# Mutating a minibinder against a Bacteroidota intein

The target was an intein from Bacteroidota.

Target sequence: MKLNHILLSLFFILFTSITHAQNIKIKKDVVYVDSKECLTIGGDANNVSFYDLNDNEIIFLKYIHDSKYGSLYTKITFLDSKLSFTSKSYIFTKKLLIKKLIQDKTLKNCQLIPEKVERFVLKYDENVEQDNINVNITIDRN

Starting binder: DKLIIKIIIIMLIMLLQIEIIQTKQDLKDSQDGLEKEKNKKDPNKNAQEIYEVAIKNAKEKIAKTKAEKSEAEKELKALN

Predicted complex (target, then binder):
């Protein structure tokens, strides 16, 4: 088999594996992944709690309106890891958050993976609530 | 080698198309969420704003990704 055919086959296999999508449905405050109960939802429209099936709160999603940081942003806290992030340019709906967590393999078999949570926070954090901009802190922003 | 470069660009185009498809689904989900909220007996204004911004974000991402795909398609054509 020619080297070019092997490279094309490997790339095609990789492409097809990234298109694997799980079915996510939220009905009556229950999150279903591939038609199986996965998480439950509590709280209110702006203070959304996600619970595992043992009733432990694992994620808190807060929508913050009309603040000094803008008209709307999200703050997401992973309660066991005690990590949080904020996002303004990308608003997470309940379903979109679960979808991204699954896509990034941060939520696997309906359980958060702690090392993946750290990576997820780093990927999506926009540091929206920064009041003081210090030149020394901007090293990561260069 | 032009063949290897063409393969890389083709794979980028395919990835961008997958992203467009996935983002269109996110758009549909947010549009459905907005419609469902508007049809409630007591619609929540803050919930509507969340979906409206999510719709805007998805539309902007689709437009950006389509532009990136179009640019990659031009690059592929230039190699022929």
């Amino acid at each position: 088999m020619k080297l070019n055919h092997i490279l094309l086959s490997l790339f095609f296999i990789l492409f097809t594996s990234i298109t694997h999508a799980q079915n996510i449905k939220i009905k009556k405050d229950v999150v279903y992944v591939d038609s199986k109960e996965c998480l439950t939802i509590g709280g209110d429209a702006n203070n959304v709690s996600f619970y595992d099936l043992n009733d432990n709160e694992i994620i808190f999603l807060k929508y913050i309106h009309d603040s000094k940081y803008g008209s709307l942003y999200t703050k997401i806290t992973f309660l066991d890891s005690k990590l949080s992030f904020t996002s303004k340019s990308y608003i997470f709906t309940k379903k979109l958050l679960i979808k991204k967590l699954i896509q990034d393999k941060t939520l696997k078999n309906c359980q958060l993976i702690p090392e993946k949570v750290e990576r997820f926070v780093l990927k999506y954090d926009e540091n929206v609530e920064q009041d003081n901009i210090n030149v020394n802190i901007t090293i990561d922003r260069n | 080698d032009k063949l290897i470069i063409k393969i890389i660009i083709i794979m980028l185009i395919m990835l961008l198309q997958i992203e467009i498809i996935q983002t269109k689904q996110d758009l549909k989900d947010s549009q459905d969420g907005l419609e469902k909220e508007k049809n409630k007996k007591d619609p929540n204004k803050n919930a509507q704003e969340i979906y409206e911004v999510a719709i805007k974000n998805a539309k902007e991402k689709i437009a950006k990704t389509k532009a990136e795909k179009s640019e990659a398609e031009k690059e592929l054509k230039a190699l022929n």

All structures and binding outcomes here were computed rather than measured.

## Val53Ala

Val53, on the binder's second helix, rested against target Leu72 and Ile91. Trimming it to alanine was expected to leave the complex about as strong, so the starting design remained the running best. Ala53 kept only the Ile91 contact, while binder Asp29 gained a salt bridge to target Lys99, perhaps offsetting the loss.

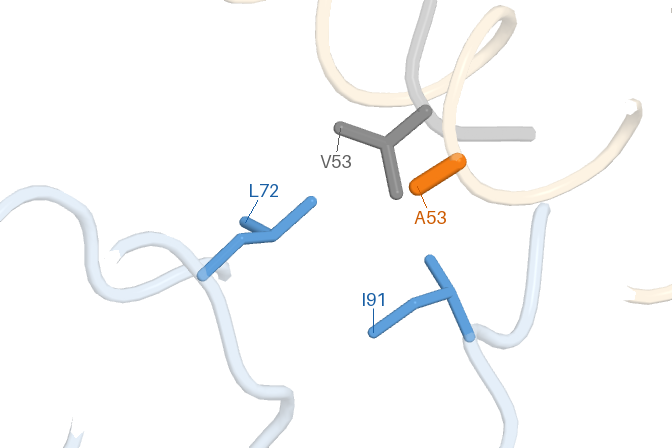
Val53Ala beside target Leu72 and Ile91, with the old side chain gray, the new one orange and target residues blue. Here and below, any dashes link polar atoms that lie close in one sampled model; only those that persist from model to model count as bonds in the text.

## Ala54Asn

The neighboring binder residue, Ala54, only grazed target Ile91 and Thr93. Against the running best, the asparagine candidate was predicted to be far weaker. It could not be docked reliably, possibly because a larger polar group did not fit there.

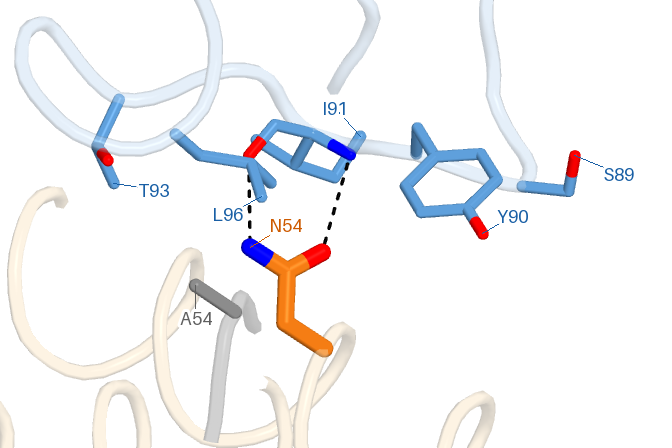
Ala54Asn with target Ser89, Tyr90, Ile91, Thr93 and Leu96.

## Gln25Trp

Gln25, on the binder's first helix, brushed target Lys99. Tryptophan was flagged as a predicted loss of affinity. The ring reached target Ile18 and Ala21, but binder Asn57 lost its hydrogen bond to the target Ile91 backbone, suggesting that the new packing disturbed the second helix.

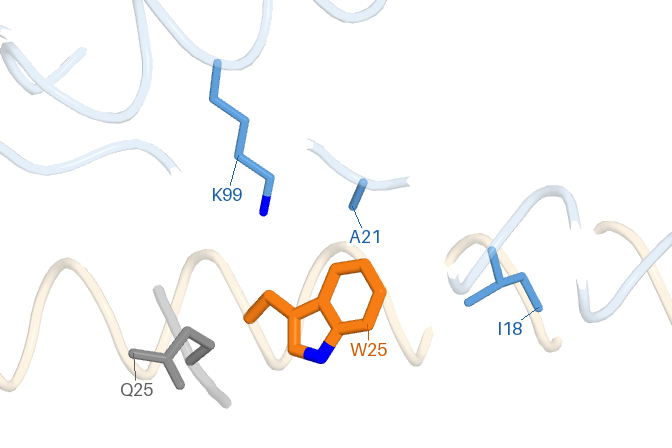
Gln25Trp with target Ile18, Ala21 and Lys99.

## Asp29Glu

Asp29, on the binder's first helix, lay against target Lys95 in a salt bridge. Glutamate was computed to be far worse than the running best. It bridged both target Lys95 and Lys99, yet binder Asn57 lost its backbone hydrogen bond. Since the charge was preserved, the extra length was the likely problem.

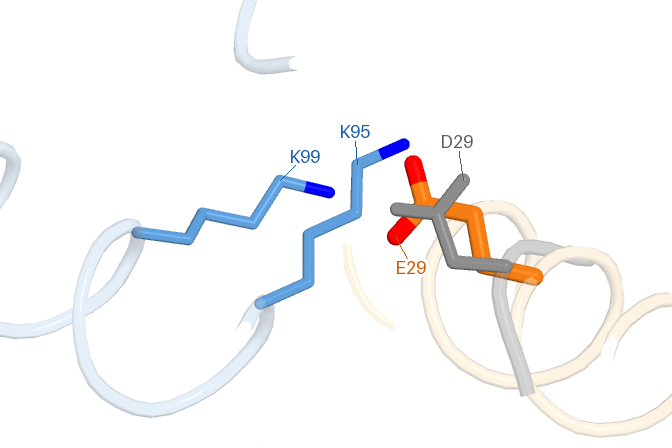
Asp29Glu with target Lys95 and Lys99.

## Tyr51Ser

Tyr51, on the binder's second helix, leaned on target Thr93. Once it became serine, the binder was predicted to grip far more loosely. No dependable binding mode emerged, probably because serine could not replace the ring's broad packing surface.

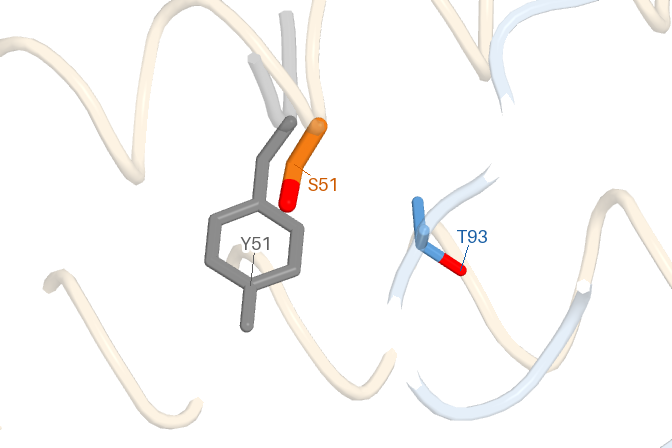
Tyr51Ser beside target Thr93.

## Asp29Gln

This mutation replaced the binder's carboxylate facing target Lys95 with a longer, neutral amide. When it was introduced, modelled binding declined sharply. The binder's placement became uncertain, consistent with a need for aspartate's charge, its short reach, or both.

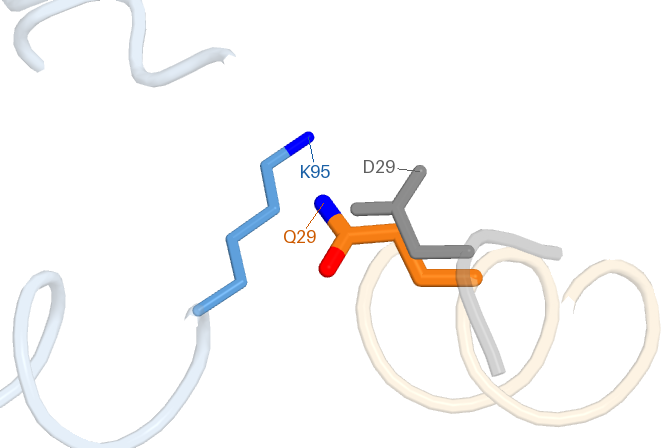
Asp29Gln beside target Lys95.

## Val53His

Histidine replaced the binder valine that touched target Leu72 and Ile91. The strength of the complex was expected to stay about the same, and valine was retained. His53 contacted only Leu72, binder Glu49 came near the like-charged target Asp66, and binder Asn57 lost its backbone hydrogen bond. The contacts did not explain this tolerance.

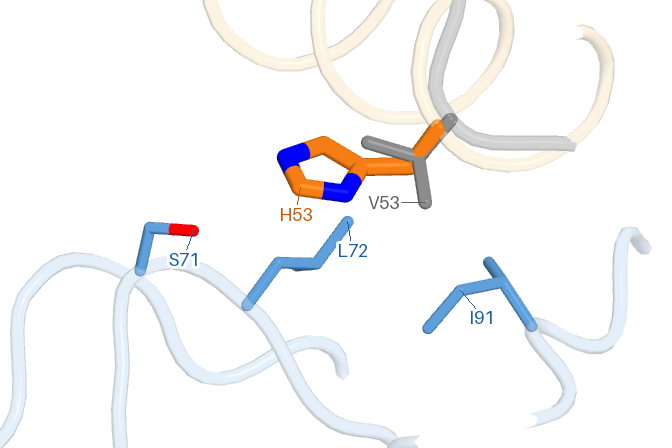
Val53His with target Ser71, Leu72 and Ile91.

## Ala54Val

Valine added two methyl groups where binder Ala54 skimmed target Ile91 and Thr93. Predicted binding was weaker than for the running best. Val54 packed against both residues, but binder Val53 and Asn57 lost their hold on Ile91. The branched side chain may have wedged the helix away from that target loop.

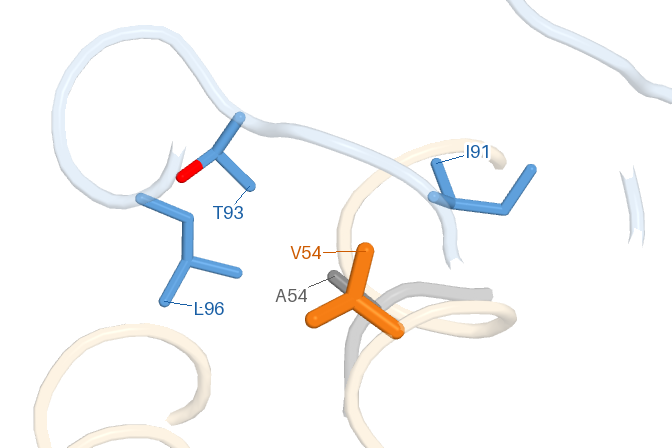
Ala54Val with target Ile91, Thr93 and Leu96.

## Tyr51Thr

Binder Tyr51, the ring against target Thr93, was changed to threonine. The prediction pointed to a large loss of affinity, with no trustworthy docked arrangement. As with serine, a small hydroxyl-bearing residue apparently could not stand in for the ring.

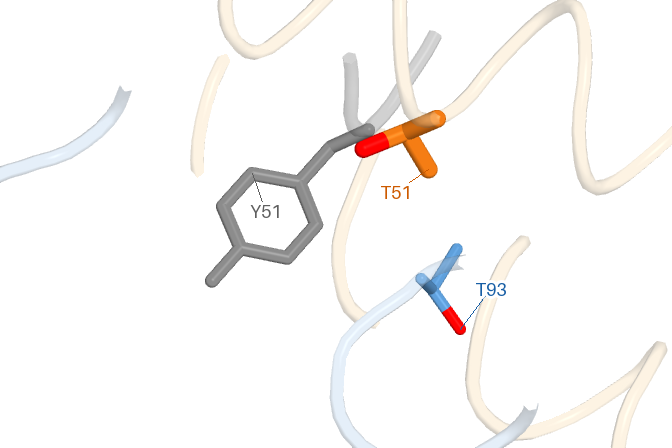
Tyr51Thr beside target Thr93.

## Asn57Val

Asn57, on the binder's second helix, hydrogen-bonded to the target Ile91 backbone. Valine came out about equivalent in the calculation and was not carried forward. The binder shifted, bringing Val57 onto target Ser89, Met14 onto target Leu10 and Ala54 onto target Ile91. Binder Asp29 also paired with target Lys99, and binder Lys61 drew away from target Lys100. Together these changes may have repaid the missing hydrogen bond.

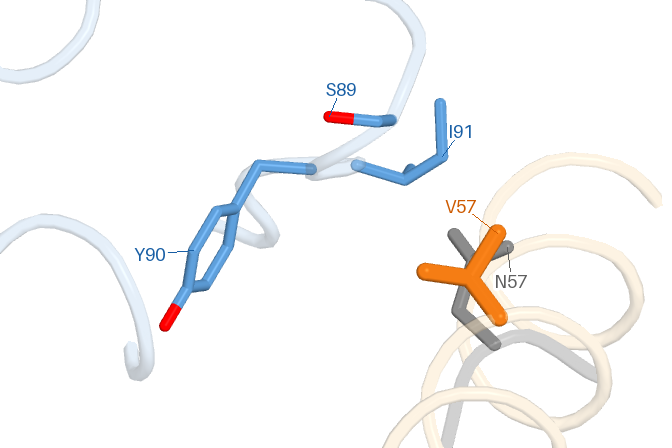
Asn57Val with target Ser89, Tyr90 and Ile91.

## Ile7Thr

Ile7, early in the binder's first helix, had no consistent target partner. With threonine there, the binder was predicted to hold about as tightly, so isoleucine stayed. Thr7 touched target Leu7, a contact that seemed to add little.

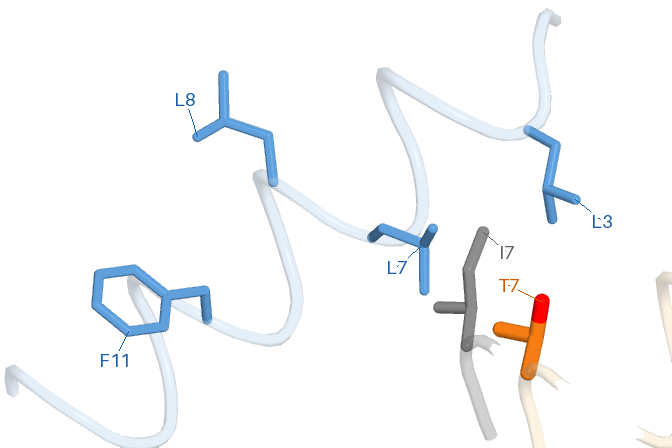
Ile7Thr with target Leu3, Leu7, Leu8 and Phe11.

## Leu3Ala

Binder Leu3 made only glancing contact with target Asn4. When alanine was introduced, modelled binding held steady, and the running best stood. Ala3 had no lasting contact, but there had probably been little to lose.

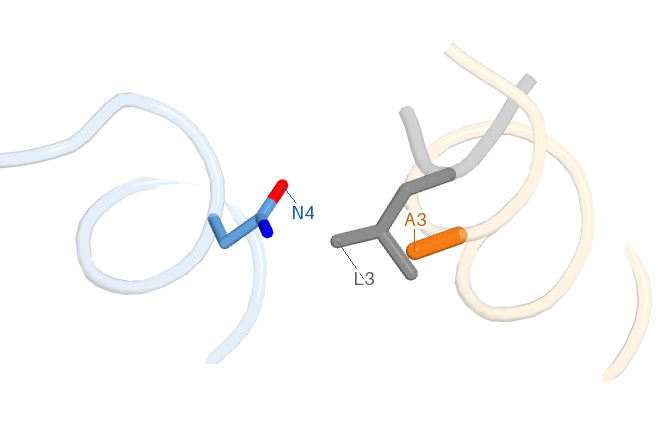
Leu3Ala beside target Asn4.

## Ala54Ser

Serine added a hydroxyl to binder Ala54, just within reach of target Ile91 and Thr93. The mutation was expected to weaken the complex. The contacts remained equally light and offered no explanation, although all three substitutions fitted a preference for a very small, nonpolar residue.

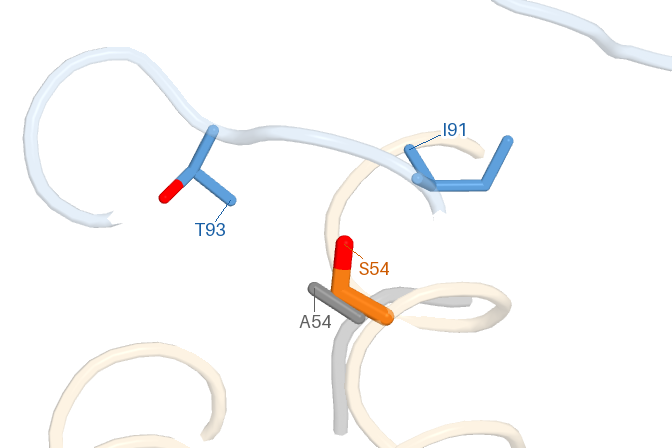
Ala54Ser with target Ile91 and Thr93.

## Ile7Tyr

Binder Ile7, which lacked a stable target contact, became tyrosine. This candidate was predicted to be about equivalent to the running best and was set aside. The ring found no regular partner either, suggesting a permissive position at the interface's edge.

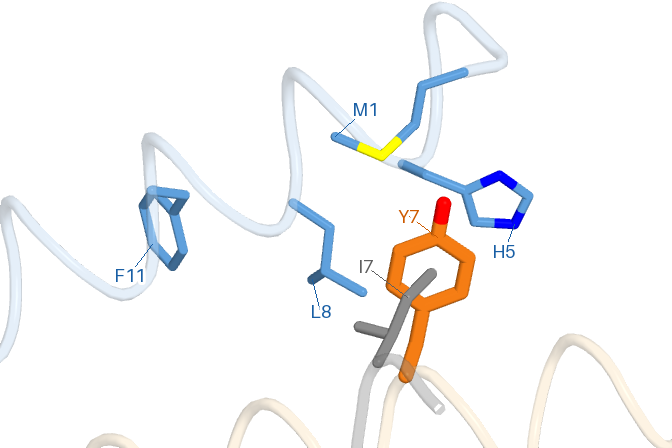
Ile7Tyr with target Met1, His5, Leu8 and Phe11.

## Asn57Ser

Serine shortened the binder side chain that bonded to the target Ile91 backbone. The calculation flagged a loss of affinity. Ser57 lay against target Tyr90, binder Ile7 met target Ile6, and binder Asp29 bridged to target Lys99. Serine was perhaps too small either to reach the backbone or to compensate as valine had.

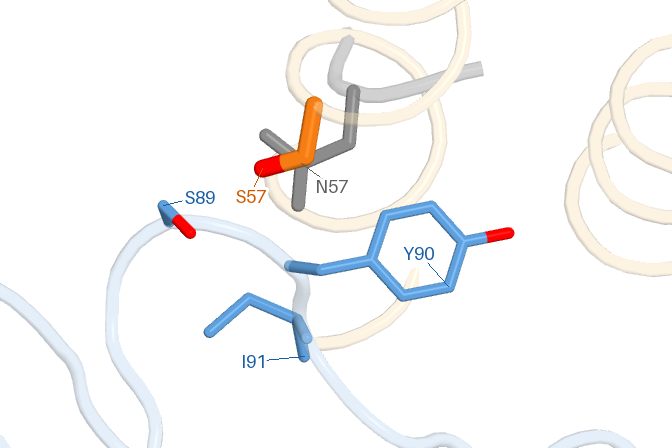
Asn57Ser with target Ser89, Tyr90 and Ile91.

## Ile50Trp

Ile50, on the binder's second helix, nestled against target strand residues Tyr63 and Leu72. Tryptophan was computed to be far worse than the running best. The model gave no convincing placement, most likely because the indole was too bulky for this hydrophobic patch.

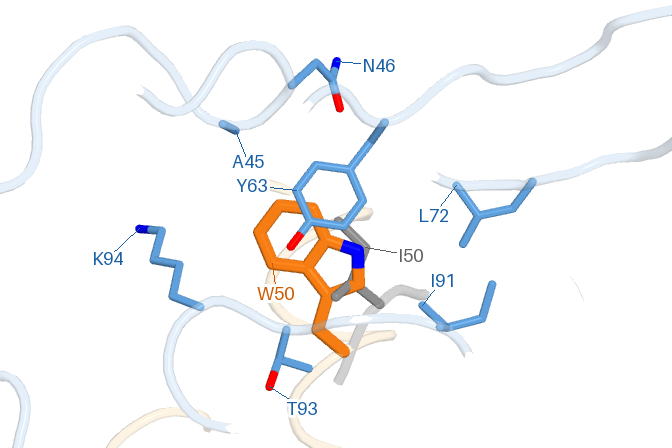
Ile50Trp among target residues including Tyr63, Leu72, Ile91 and Thr93.

## Asp29Lys

Lysine reversed the charge of binder Asp29, the partner of target Lys95. Once this mutation was made, the predicted grip was far looser. No reliable complex was found, plausibly because the new positive charge repelled target Lys95 and Lys99.

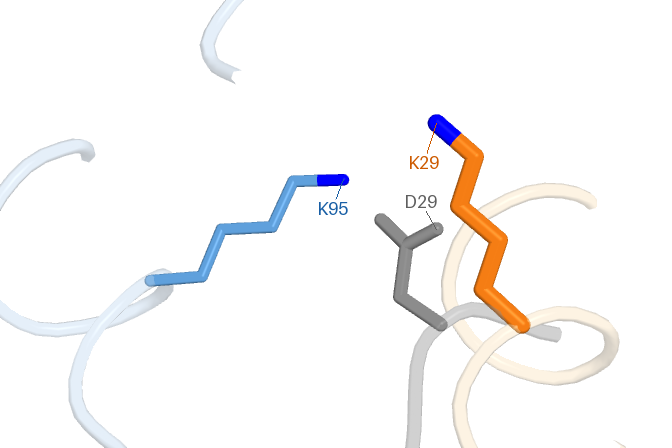
Asp29Lys beside target Lys95.

## Asp26His

Asp26, on the binder's first helix, touched target Leu96 and formed a salt bridge with target Lys99. When histidine was introduced, predicted binding improved, and this candidate became the running best.

His26 kept the Leu96 contact, while binder Asp29 took over the bridge to Lys99. On the second helix, Ala54 settled onto target Ile91, Asn57 traded its backbone bond at target Ile91 for one at Lys88, and Lys61 moved clear of target Lys100. The gain may have come from better seating of both helices, though several of these changes had also accompanied Asn57Val without net benefit.

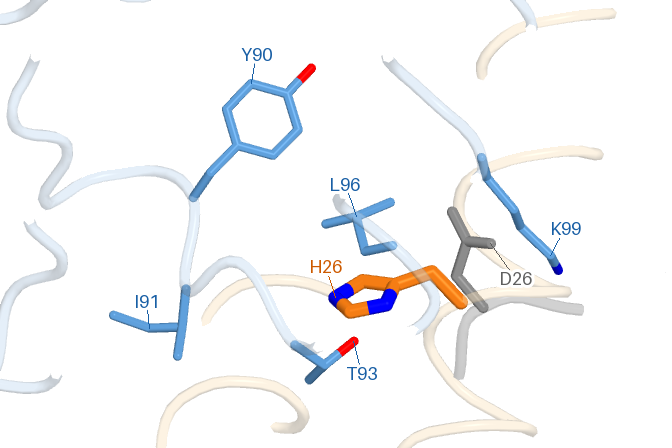
Asp26His with target Tyr90, Ile91, Thr93, Leu96 and Lys99.

## Asn57Gln

In the running best, now carrying His26, binder Asn57 hydrogen-bonded to the backbone of target Lys88 and Ser89. Glutamine was expected to strengthen the complex greatly, and it was kept.

Gln57 retained those bonds, added one to the target Ile91 backbone, and lay along target Ser89, Tyr90 and Ile91. The extra methylene probably let the amide span the loop while supplying more packing surface. That apparently outweighed the return of binder Lys61 to the vicinity of target Lys100.

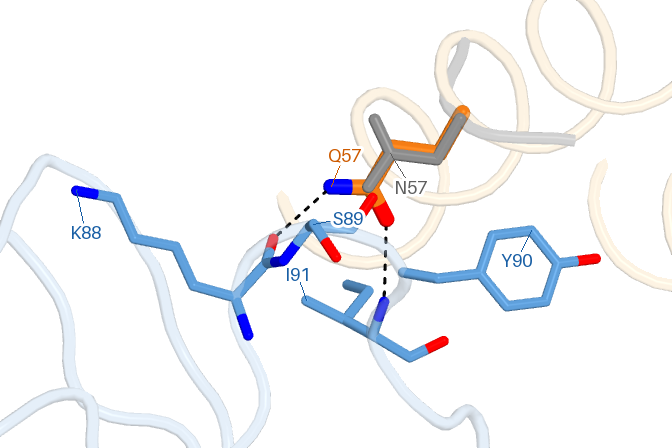
Asn57Gln with target Lys88, Ser89, Tyr90 and Ile91.

## Asp26His+Asn57Gln and what the target favored

The best design overall was Asp26His+Asn57Gln, predicted to bind far better than the start, with a confidently modelled interface.

Final binder: DKLIIKIIIIMLIMLLQIEIIQTKQHLKDSQDGLEKEKNKKDPNKNAQEIYEVAIKQAKEKIAKTKAEKSEAEKELKALN

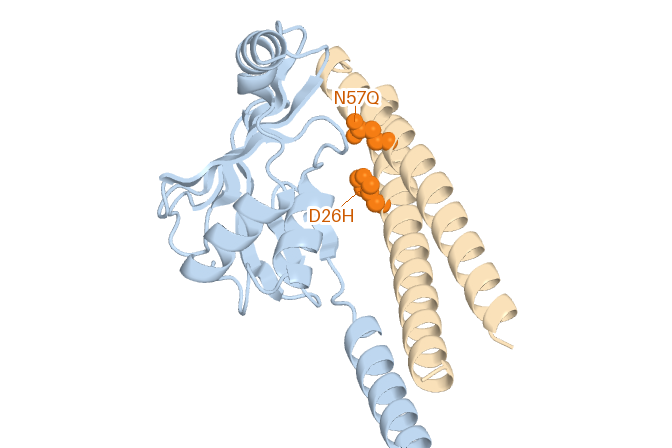
The final complex, with the target pale blue, the binder pale orange and the Asp26His+Asn57Gln side chains as orange spheres.

The predictions favored a second helix fitted closely to the target loop from Lys88 to Thr93. Binder position 57 did best with a long amide that could bond to the loop's backbone, although glutamine was tested only alongside His26. Nearby, the preference was for a tiny alanine at 54, a tyrosine ring at 51 against target Thr93, and a medium-sized hydrophobic residue at 50 against target Tyr63 and Leu72.

On the first helix, they favored histidine over aspartate at 26, against target Thr93 and Leu96, and a short acidic side chain at 29, facing target Lys95 and Lys99. Binder Ile10, Met14 and Ile18 covered target Phe11, Phe15 and Ile18, and binder Asn46 and Glu49 met target His65, but these positions were never varied. Binder positions 3, 7 and 53 tolerated the mutations tried.

The predictions argued against tryptophan at binder position 25 or 50, small polar residues at 51, enlarging Ala54, serine at 57, and lengthening Asp29, whatever the charge. Extra contacts alone were a poor guide, since several candidates gained packing or a salt bridge while loosening their hold on the target loop, and were predicted to bind more weakly.